# Mutating a minibinder against a PilZ domain-containing protein

The target was a PilZ domain-containing protein from Thermodesulfobacteriales.

Target sequence: MERRRFSRVVFPTEAVVETEEGRFTARLKDLAYGGAYLFSEKKPPLGKDIFIRFFLSGLEPRIEIQFEAEVVRQGKDGFAVKLKSIDFSSLSHLRKILYYNLPDPDLAERELKALLGESLLEL

Starting binder: MFEEFRRAFEENGGKLIIRFEPDGLYFYSPDGNLLHSVPRGGAYAKLFAEFLSRVLAEDPENPEEIAEAFAEYFEEFERLAEELEQ

In silico complex, binder last:
Amino acid sequence: MERRRFSRVVFPTEAVVETEEGRFTARLKDLAYGGAYLFSEKKPPLGKDIFIRFFLSGLEPRIEIQFEAEVVRQGKDGFAVKLKSIDFSSLSHLRKILYYNLPDPDLAERELKALLGESLLEL
Amino acid sequence: MFEEFRRAFEENGGKLIIRFEPDGLYFYSPDGNLLHSVPRGGAYAKLFAEFLSRVLAEDPENPEEIAEAFAEYFEEFERLAEELEQ
Repeated sequence: MERRRFSRVVFPTEAVVETEEGRFTARLKDLAYGGAYLFSEKKPPLGKDIFIRFFLSGLEPRIEIQFEAEVVRQGKDGFAVKLKSIDFSSLSHLRKILYYNLPDPDLAERELKALLGESLLEL
Repeated sequence: MFEEFRRAFEENGGKLIIRFEPDGLYFYSPDGNLLHSVPRGGAYAKLFAEFLSRVLAEDPENPEEIAEAFAEYFEEFERLAEELEQ
């Protein structure tokens, strides 16, 4: 099997990135249980731990999703991150985004279980 | 072990933080205190992942709904966890 990754959903929205040196805005490109890619002129260093926050647009009160991530790649127009931690409320909302936007809800649920540390079947 | 997670969740609700590591899941308070951990692999980890997946599948919108979903499944998963120890 080729190298496995979590499935990604294109999810364009504004995001706030918080680092030790300050905060800046970026544009979320895609989202998965394992990470995200963000369009940004600023690119934190590889290996840096950062916090990312974004809101589900069009809702009142706005639903916030926030998580801690590590910068794992700097691209031409942004950077990629790996998920390190997330609170339970944000994870619940992240699940909804992935469940309803992936073409296969069963795939989304299998990937959630993989994130939580279990395969669908273990012997 | 499951009681330790129960207390962590009851005290923190949706603010409970899950950290994902290669060797397991680590649960922290918002203050950064480690409250619980679940090593990867084995029957307990599988049961725990199933439990959390079911709680999340209730689509809770706020801390109170998260607590209700947790309470709905707690007794079932506690019983199953006890069976694994036998």

All structures and binding outcomes here are computational predictions, and none was measured.

## Leucine 16 to methionine, arginine 40 to histidine, proline 60 to leucine

This mutant was predicted to bind about as well as the starting binder, which was kept. Met16 and Leu60 added packing on target Phe88. His40 hydrogen-bonded to the backbone of target Glu118, in a region the arginine had only grazed, but binder Lys46 lost that glutamate.

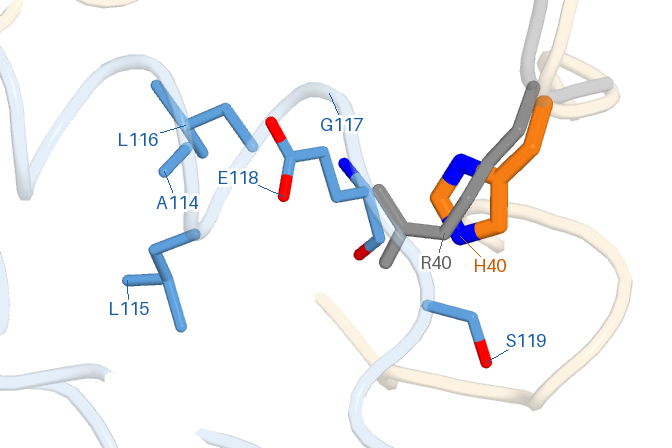
Arginine 40 to histidine beside target Glu118 and Ser119, with the old side chain gray, the new one orange and target residues blue. Throughout, dashed lines are the polar contacts of just the one model drawn; the text follows the consensus of the predictions, so the two can differ.

## Isoleucine 18 to tyrosine, alanine 49 to glutamate

The predicted effect was strongly negative, and no reliable complex emerged. Ile18 had paired its backbone with target Ile86 and rested against target Phe88, while Ala49 had touched target Leu116. Added bulk or charge at these nonpolar contacts may have been responsible.

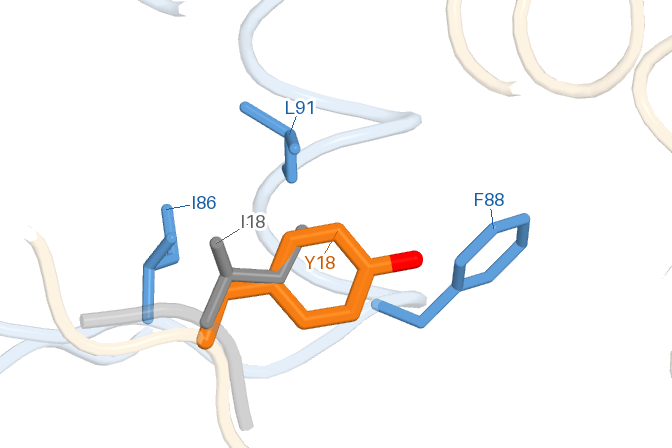
Isoleucine 18 to tyrosine near target Ile86, Phe88 and Leu91.

## Isoleucine 18 to tryptophan, arginine 19 to aspartate, alanine 45 to asparagine

The modelled interface deteriorated sharply, again leaving no trustworthy pose. Asp19 reversed a charge that had paired with target Glu68, whereas Ala45 had made no lasting contact. Both mutants with a large ring at position 18 fared badly, suggesting limited room, though neither isolated that mutation.

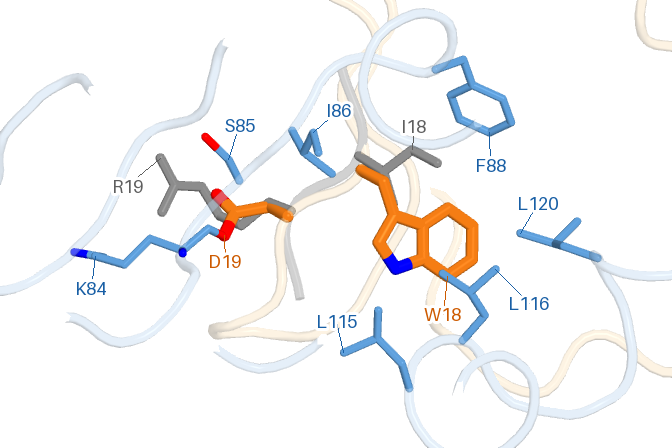
Isoleucine 18 to tryptophan and arginine 19 to aspartate near target Lys84, Ser85, Ile86 and Phe88.

## Phenylalanine 20 to leucine, leucine 52 to lysine

This mutant was predicted to bind much more weakly. Leu20 still touched target Leu83 and Leu115 but no longer reached Ile86. Lys52 gave up the leucine's contact with target Phe88 and lay against target Leu116 and Lys113. A positive charge between a hydrophobic side chain and another lysine was a plausible cost.

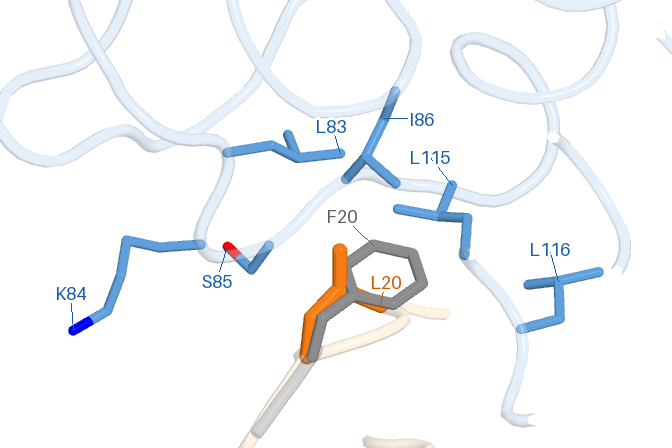
Phenylalanine 20 to leucine among target Leu83, Ile86 and Leu115.

## Leucine 56 to proline, aspartate 59 to glutamate

The predicted effect was negative. Leu56 had nestled among target Phe88, Leu91, Ser92 and Leu112; proline held none of these contacts, and the binder shifted. Proline also lacks the amide hydrogen that a helix needs, making it the likelier cause. Glu59 found no steady partner, but the aspartate had only brushed target Lys96.

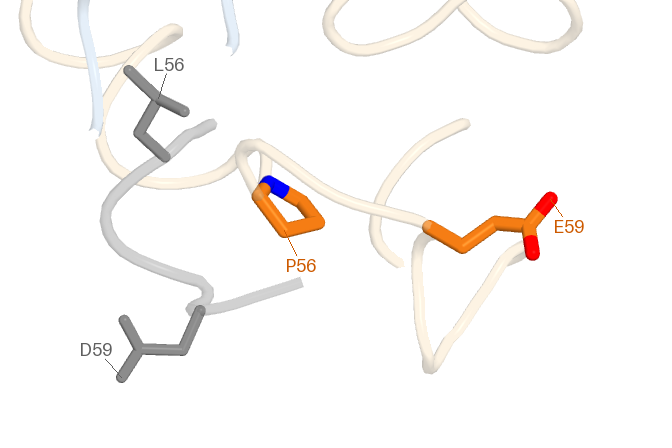
Leucine 56 to proline and aspartate 59 to glutamate, with the old binder overlaid on the new pose and no target residue close enough to draw.

## Glutamate 50 to tyrosine, leucine 52 to alanine

Predicted binding was essentially unchanged, and the starting binder remained the best design so far. Tyr50 lost the salt bridge to target Lys113, and Ala52 left target Phe88 and hardly reached Leu116. Both contacts therefore looked dispensable, suggesting that the earlier Lys52 might have done more harm through its charge than through lost packing.

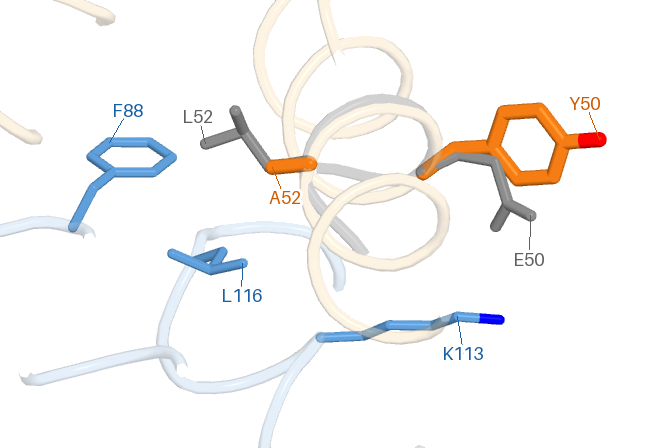
Leucine 52 to alanine and glutamate 50 to tyrosine near target Phe88, Lys113 and Leu116.

## Lysine 15 to methionine, phenylalanine 20 to leucine

The modelled interface neither improved nor deteriorated appreciably. Met15, like the lysine, only skimmed target Asp87. Leu20 again lost target Ile86 but kept its backbone hydrogen bond with target Lys84. Its tolerance here pointed to Lys52 as the main liability in the earlier pairing.

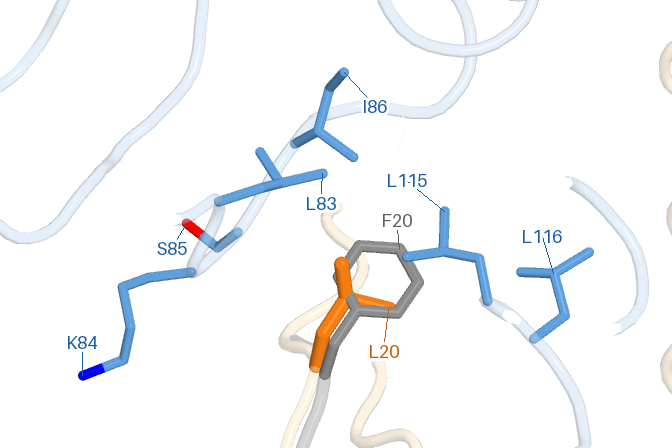
Phenylalanine 20 to leucine beside target Leu83, Lys84, Ile86 and Leu115.

## Arginine 19 to tryptophan, leucine 25 to phenylalanine, arginine 40 to glutamine

Much weaker binding was predicted. Trp19 lay across target Glu68, Lys84 and Ser85 without the former salt bridge, Phe25 still touched target Leu116, and Gln40 made little contact. Binder Ile17 lost target Asp87, and binder Leu56 lost target Phe88. The larger rings may have disturbed the fit, but no single cause stood out.

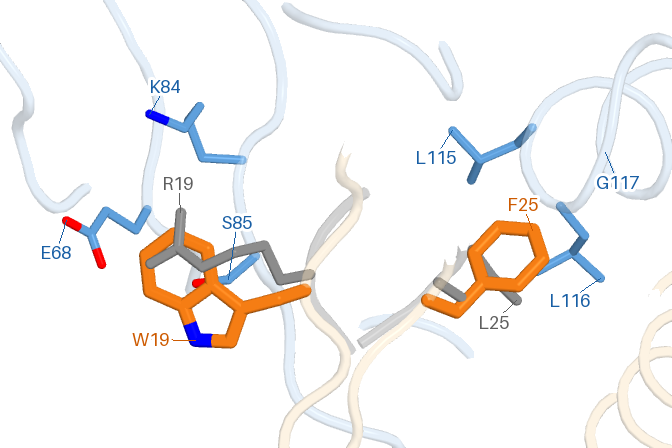
Arginine 19 to tryptophan and leucine 25 to phenylalanine near target Glu68, Lys84, Ser85 and Leu116.

## Leucine 16 to valine, phenylalanine 20 to leucine

The predicted effect was neutral, so neither mutation was kept. Val16 and Leu20 preserved their backbone hydrogen bonds with target Phe88 and Lys84, respectively. Such bonds need no particular side chain, which may explain why smaller hydrophobic residues sufficed.

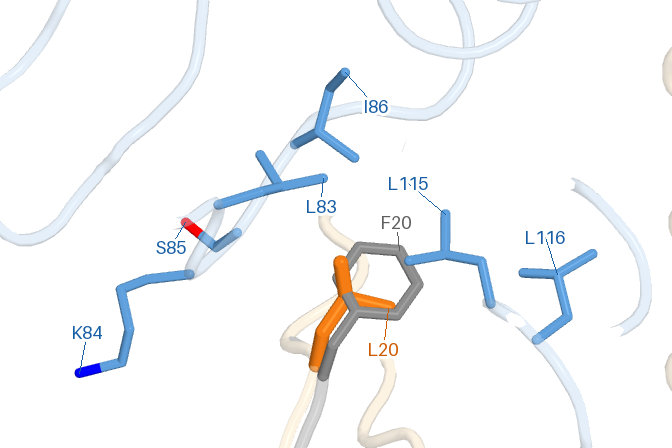
Phenylalanine 20 to leucine near target Leu83, Lys84 and Leu115.

## Arginine 19 to alanine, glutamate 61 to aspartate

This mutant was predicted to bind more tightly and became the best design so far. Ala19 gave up the salt bridge with target Glu68 but removed a positive charge beside target Lys84. Asp61 formed a salt bridge with target Lys96, which the glutamate had scarcely touched. Relieved repulsion, the new ion pair or both could explain the gain, and both mutations were carried forward.

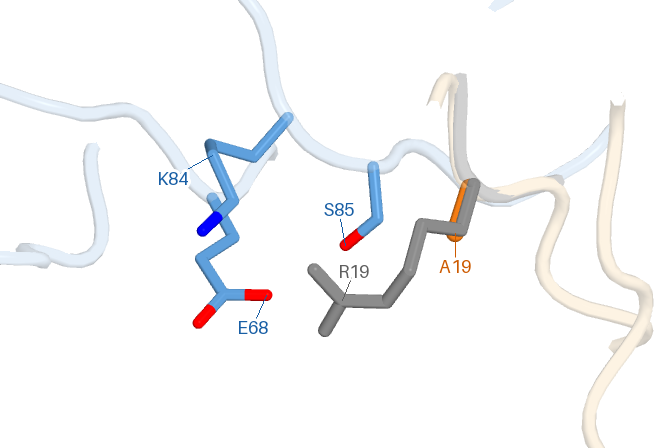
Arginine 19 to alanine beside target Glu68, Lys84 and Ser85.

## Phenylalanine 9 to tyrosine, glycine 42 to arginine

Against the new best design so far, the modelled interface deteriorated greatly. Tyr9 pressed more closely on target Phe88, and Arg42 reached target Leu121, where glycine had made no steady contact. However, the binder moved, and its Ile18 and Leu25 lost target Ile86 and Leu116, respectively. The added contacts may have come at the expense of the overall fit.

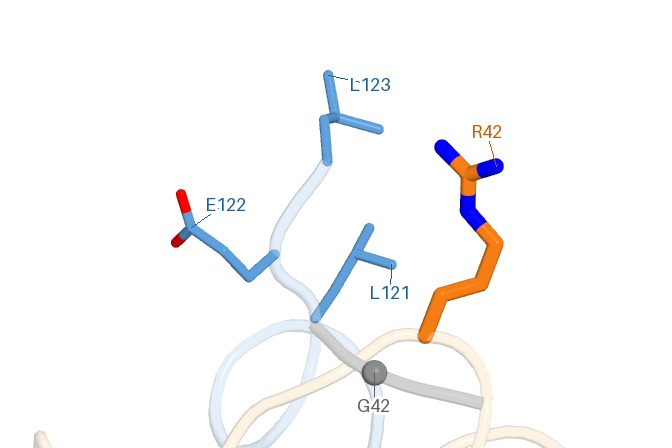
Glycine 42 to arginine near target Leu121, Glu122 and Leu123.

## Lysine 46 to methionine, proline 60 to aspartate

Weaker binding was predicted. Met46 kept the contact with target Glu118 and added Gly117. Asp60 lost the proline's backbone hydrogen bond to target Lys96, while binder Asp59 lost its salt bridge with target Arg95. Proline's rigidity may have helped position this loop, although the lost charge at 46 could also have mattered.

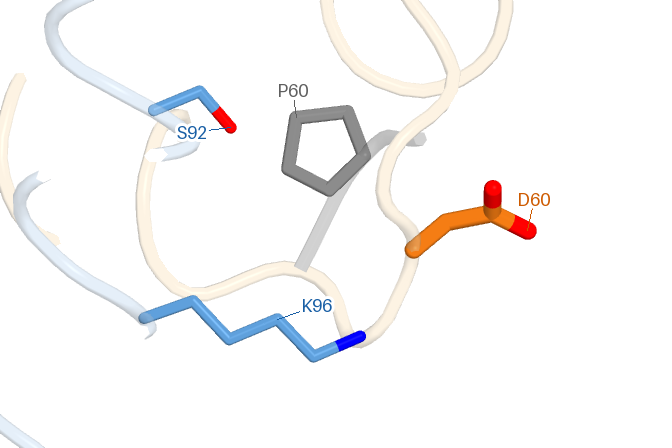
Proline 60 to aspartate near target Ser92 and Lys96.

## Lysine 15 to arginine, leucine 52 to glutamine

The predicted effect was strongly negative. Arg15 stayed at the fringe of target Asp87. Gln52 left target Phe88 and hydrogen-bonded to the backbone of target Gly117; the binder shifted, and its Glu50 lost the salt bridge to target Lys113. Together with the lysine and alanine results, this suggested that position 52 tolerated shrinking better than a long polar side chain, even an uncharged one.

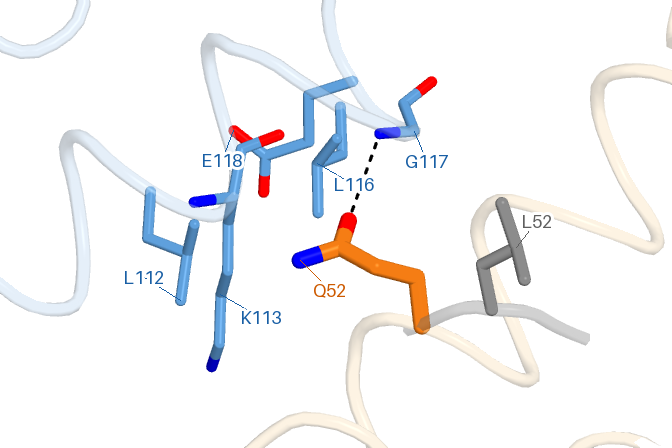
Leucine 52 to glutamine near target Lys113, Leu116 and Gly117, with the old binder overlaid on the new pose.

## Alanine 19 to arginine, histidine 36 to threonine, aspartate 61 to glutamate

The modelled interface deteriorated. Arg19 regained its salt bridge with target Glu68 but again sat beside target Lys84, and Glu61 lost the bridge to target Lys96. Position 36 made no steady contact with either side chain. The reversal supported the value of Ala19 and Asp61 as a pair without separating their contributions.

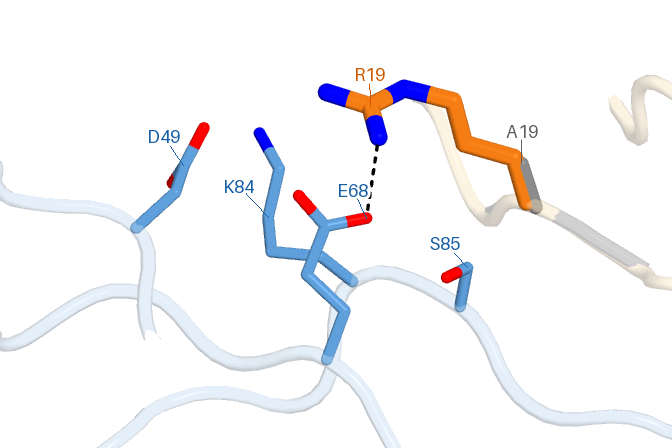
Alanine 19 to arginine near target Glu68, Lys84 and Ser85.

## Leucine 16 to tyrosine, lysine 46 to asparagine, isoleucine 66 to valine

This mutant was predicted to bind more weakly. Tyr16 kept the leucine's backbone hydrogen bond and packing with target Phe88. Asn46 lost target Glu118, and Val66 traded target Ser89 for Phe88. These modest changes did not clearly explain the decline, though both mutants replacing Lys46 had now fallen short.

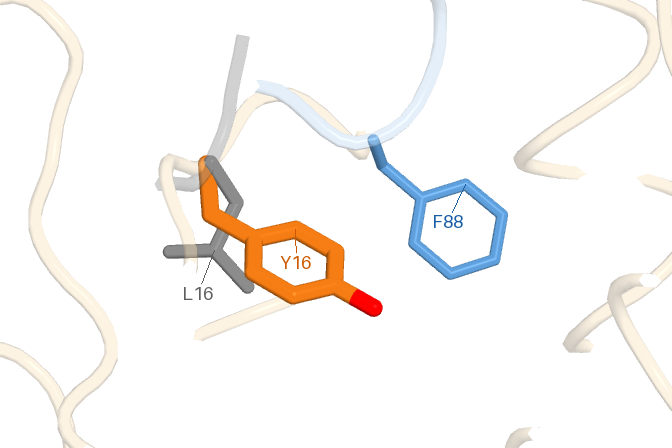
Leucine 16 to tyrosine beside target Phe88.

## Leucine 16 to phenylalanine, arginine 40 to tryptophan, aspartate 59 to glutamate

The modelled interface improved, and all three mutations were carried forward into the best design so far. Phe16 maintained the contacts with target Phe88. Trp40 replaced a hydrogen bond to the backbone of target Gly117 with broad packing from Leu116 to Ser119, while binder Phe20 and Pro22 picked up target Leu120 and Leu121, respectively. Glu59 preserved the salt bridge to target Arg95 and hydrogen bond to target Tyr100, and also packed against that ring. Wider surface coverage plausibly helped, though no mutation could be credited alone.

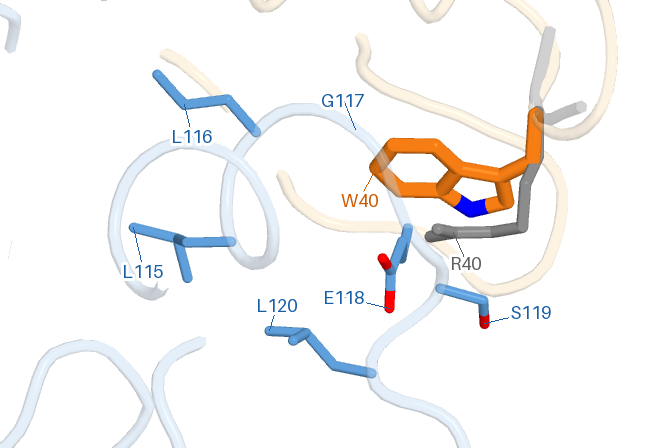
Arginine 40 to tryptophan along target Leu116, Gly117, Glu118 and Ser119.

## Glutamate 59 to aspartate, isoleucine 66 to glutamate

A large loss of binding was predicted, and neither mutation was kept. Asp59 lost target Arg95, Lys96 and Tyr100, Glu66 lost the isoleucine's packing on target Phe88 and Ser89, and binder Pro60 lost its backbone hydrogen bonds to the target. Aspartate 59 had engaged the same target residues in an earlier design, so the new charge near Phe88 seemed the likelier cause.

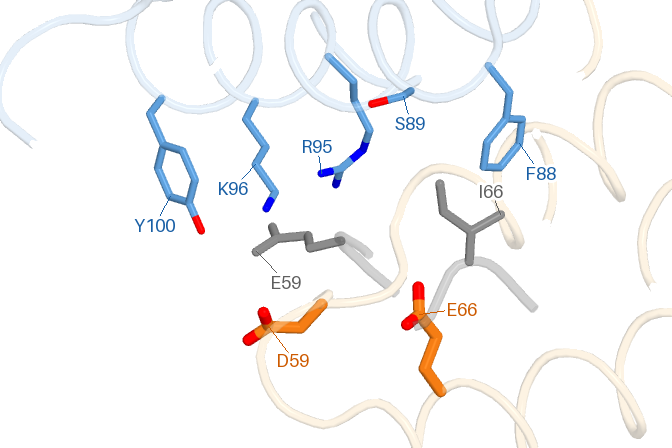
Glutamate 59 to aspartate and isoleucine 66 to glutamate near target Phe88, Ser89, Arg95, Lys96 and Tyr100.

## What the predictions favor

The best design overall carried Phe16, Ala19, Trp40, Glu59 and Asp61. It had a confidently modelled interface and was predicted to bind far more tightly than the starting binder.

Final binder: MFEEFRRAFEENGGKFIIAFEPDGLYFYSPDGNLLHSVPWGGAYAKLFAEFLSRVLAEEPDNPEEIAEAFAEYFEEFERLAEELEQ

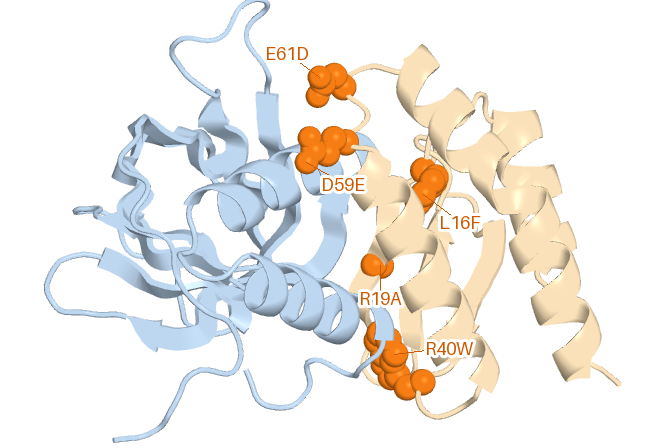
The final complex, with the target pale blue, the binder pale orange and side chains differing from the start shown as orange spheres.

The predictions favor backbone pairing of binder residues 16, 18 and 20 with target Phe88, Ile86 and Lys84, surrounded by hydrophobic side chains. Binder Phe16, Val55, Leu56, Ile66 and Phe70 enclosed target Phe88, while Ala49 and Leu52 met target Leu116. Phenylalanine or leucine served at 20. The best design also had a small neutral residue at 19 beside target Lys84, a broad aromatic at 40 along target residues 116 to 119, and acidic residues at 59 and 61, flanking Pro60 and facing target Arg95 and Lys96.

Judging from mutants with several mutations each, the predictions disfavor large rings at 18, long polar side chains at 52, proline at helical position 56 and a negative charge at 66.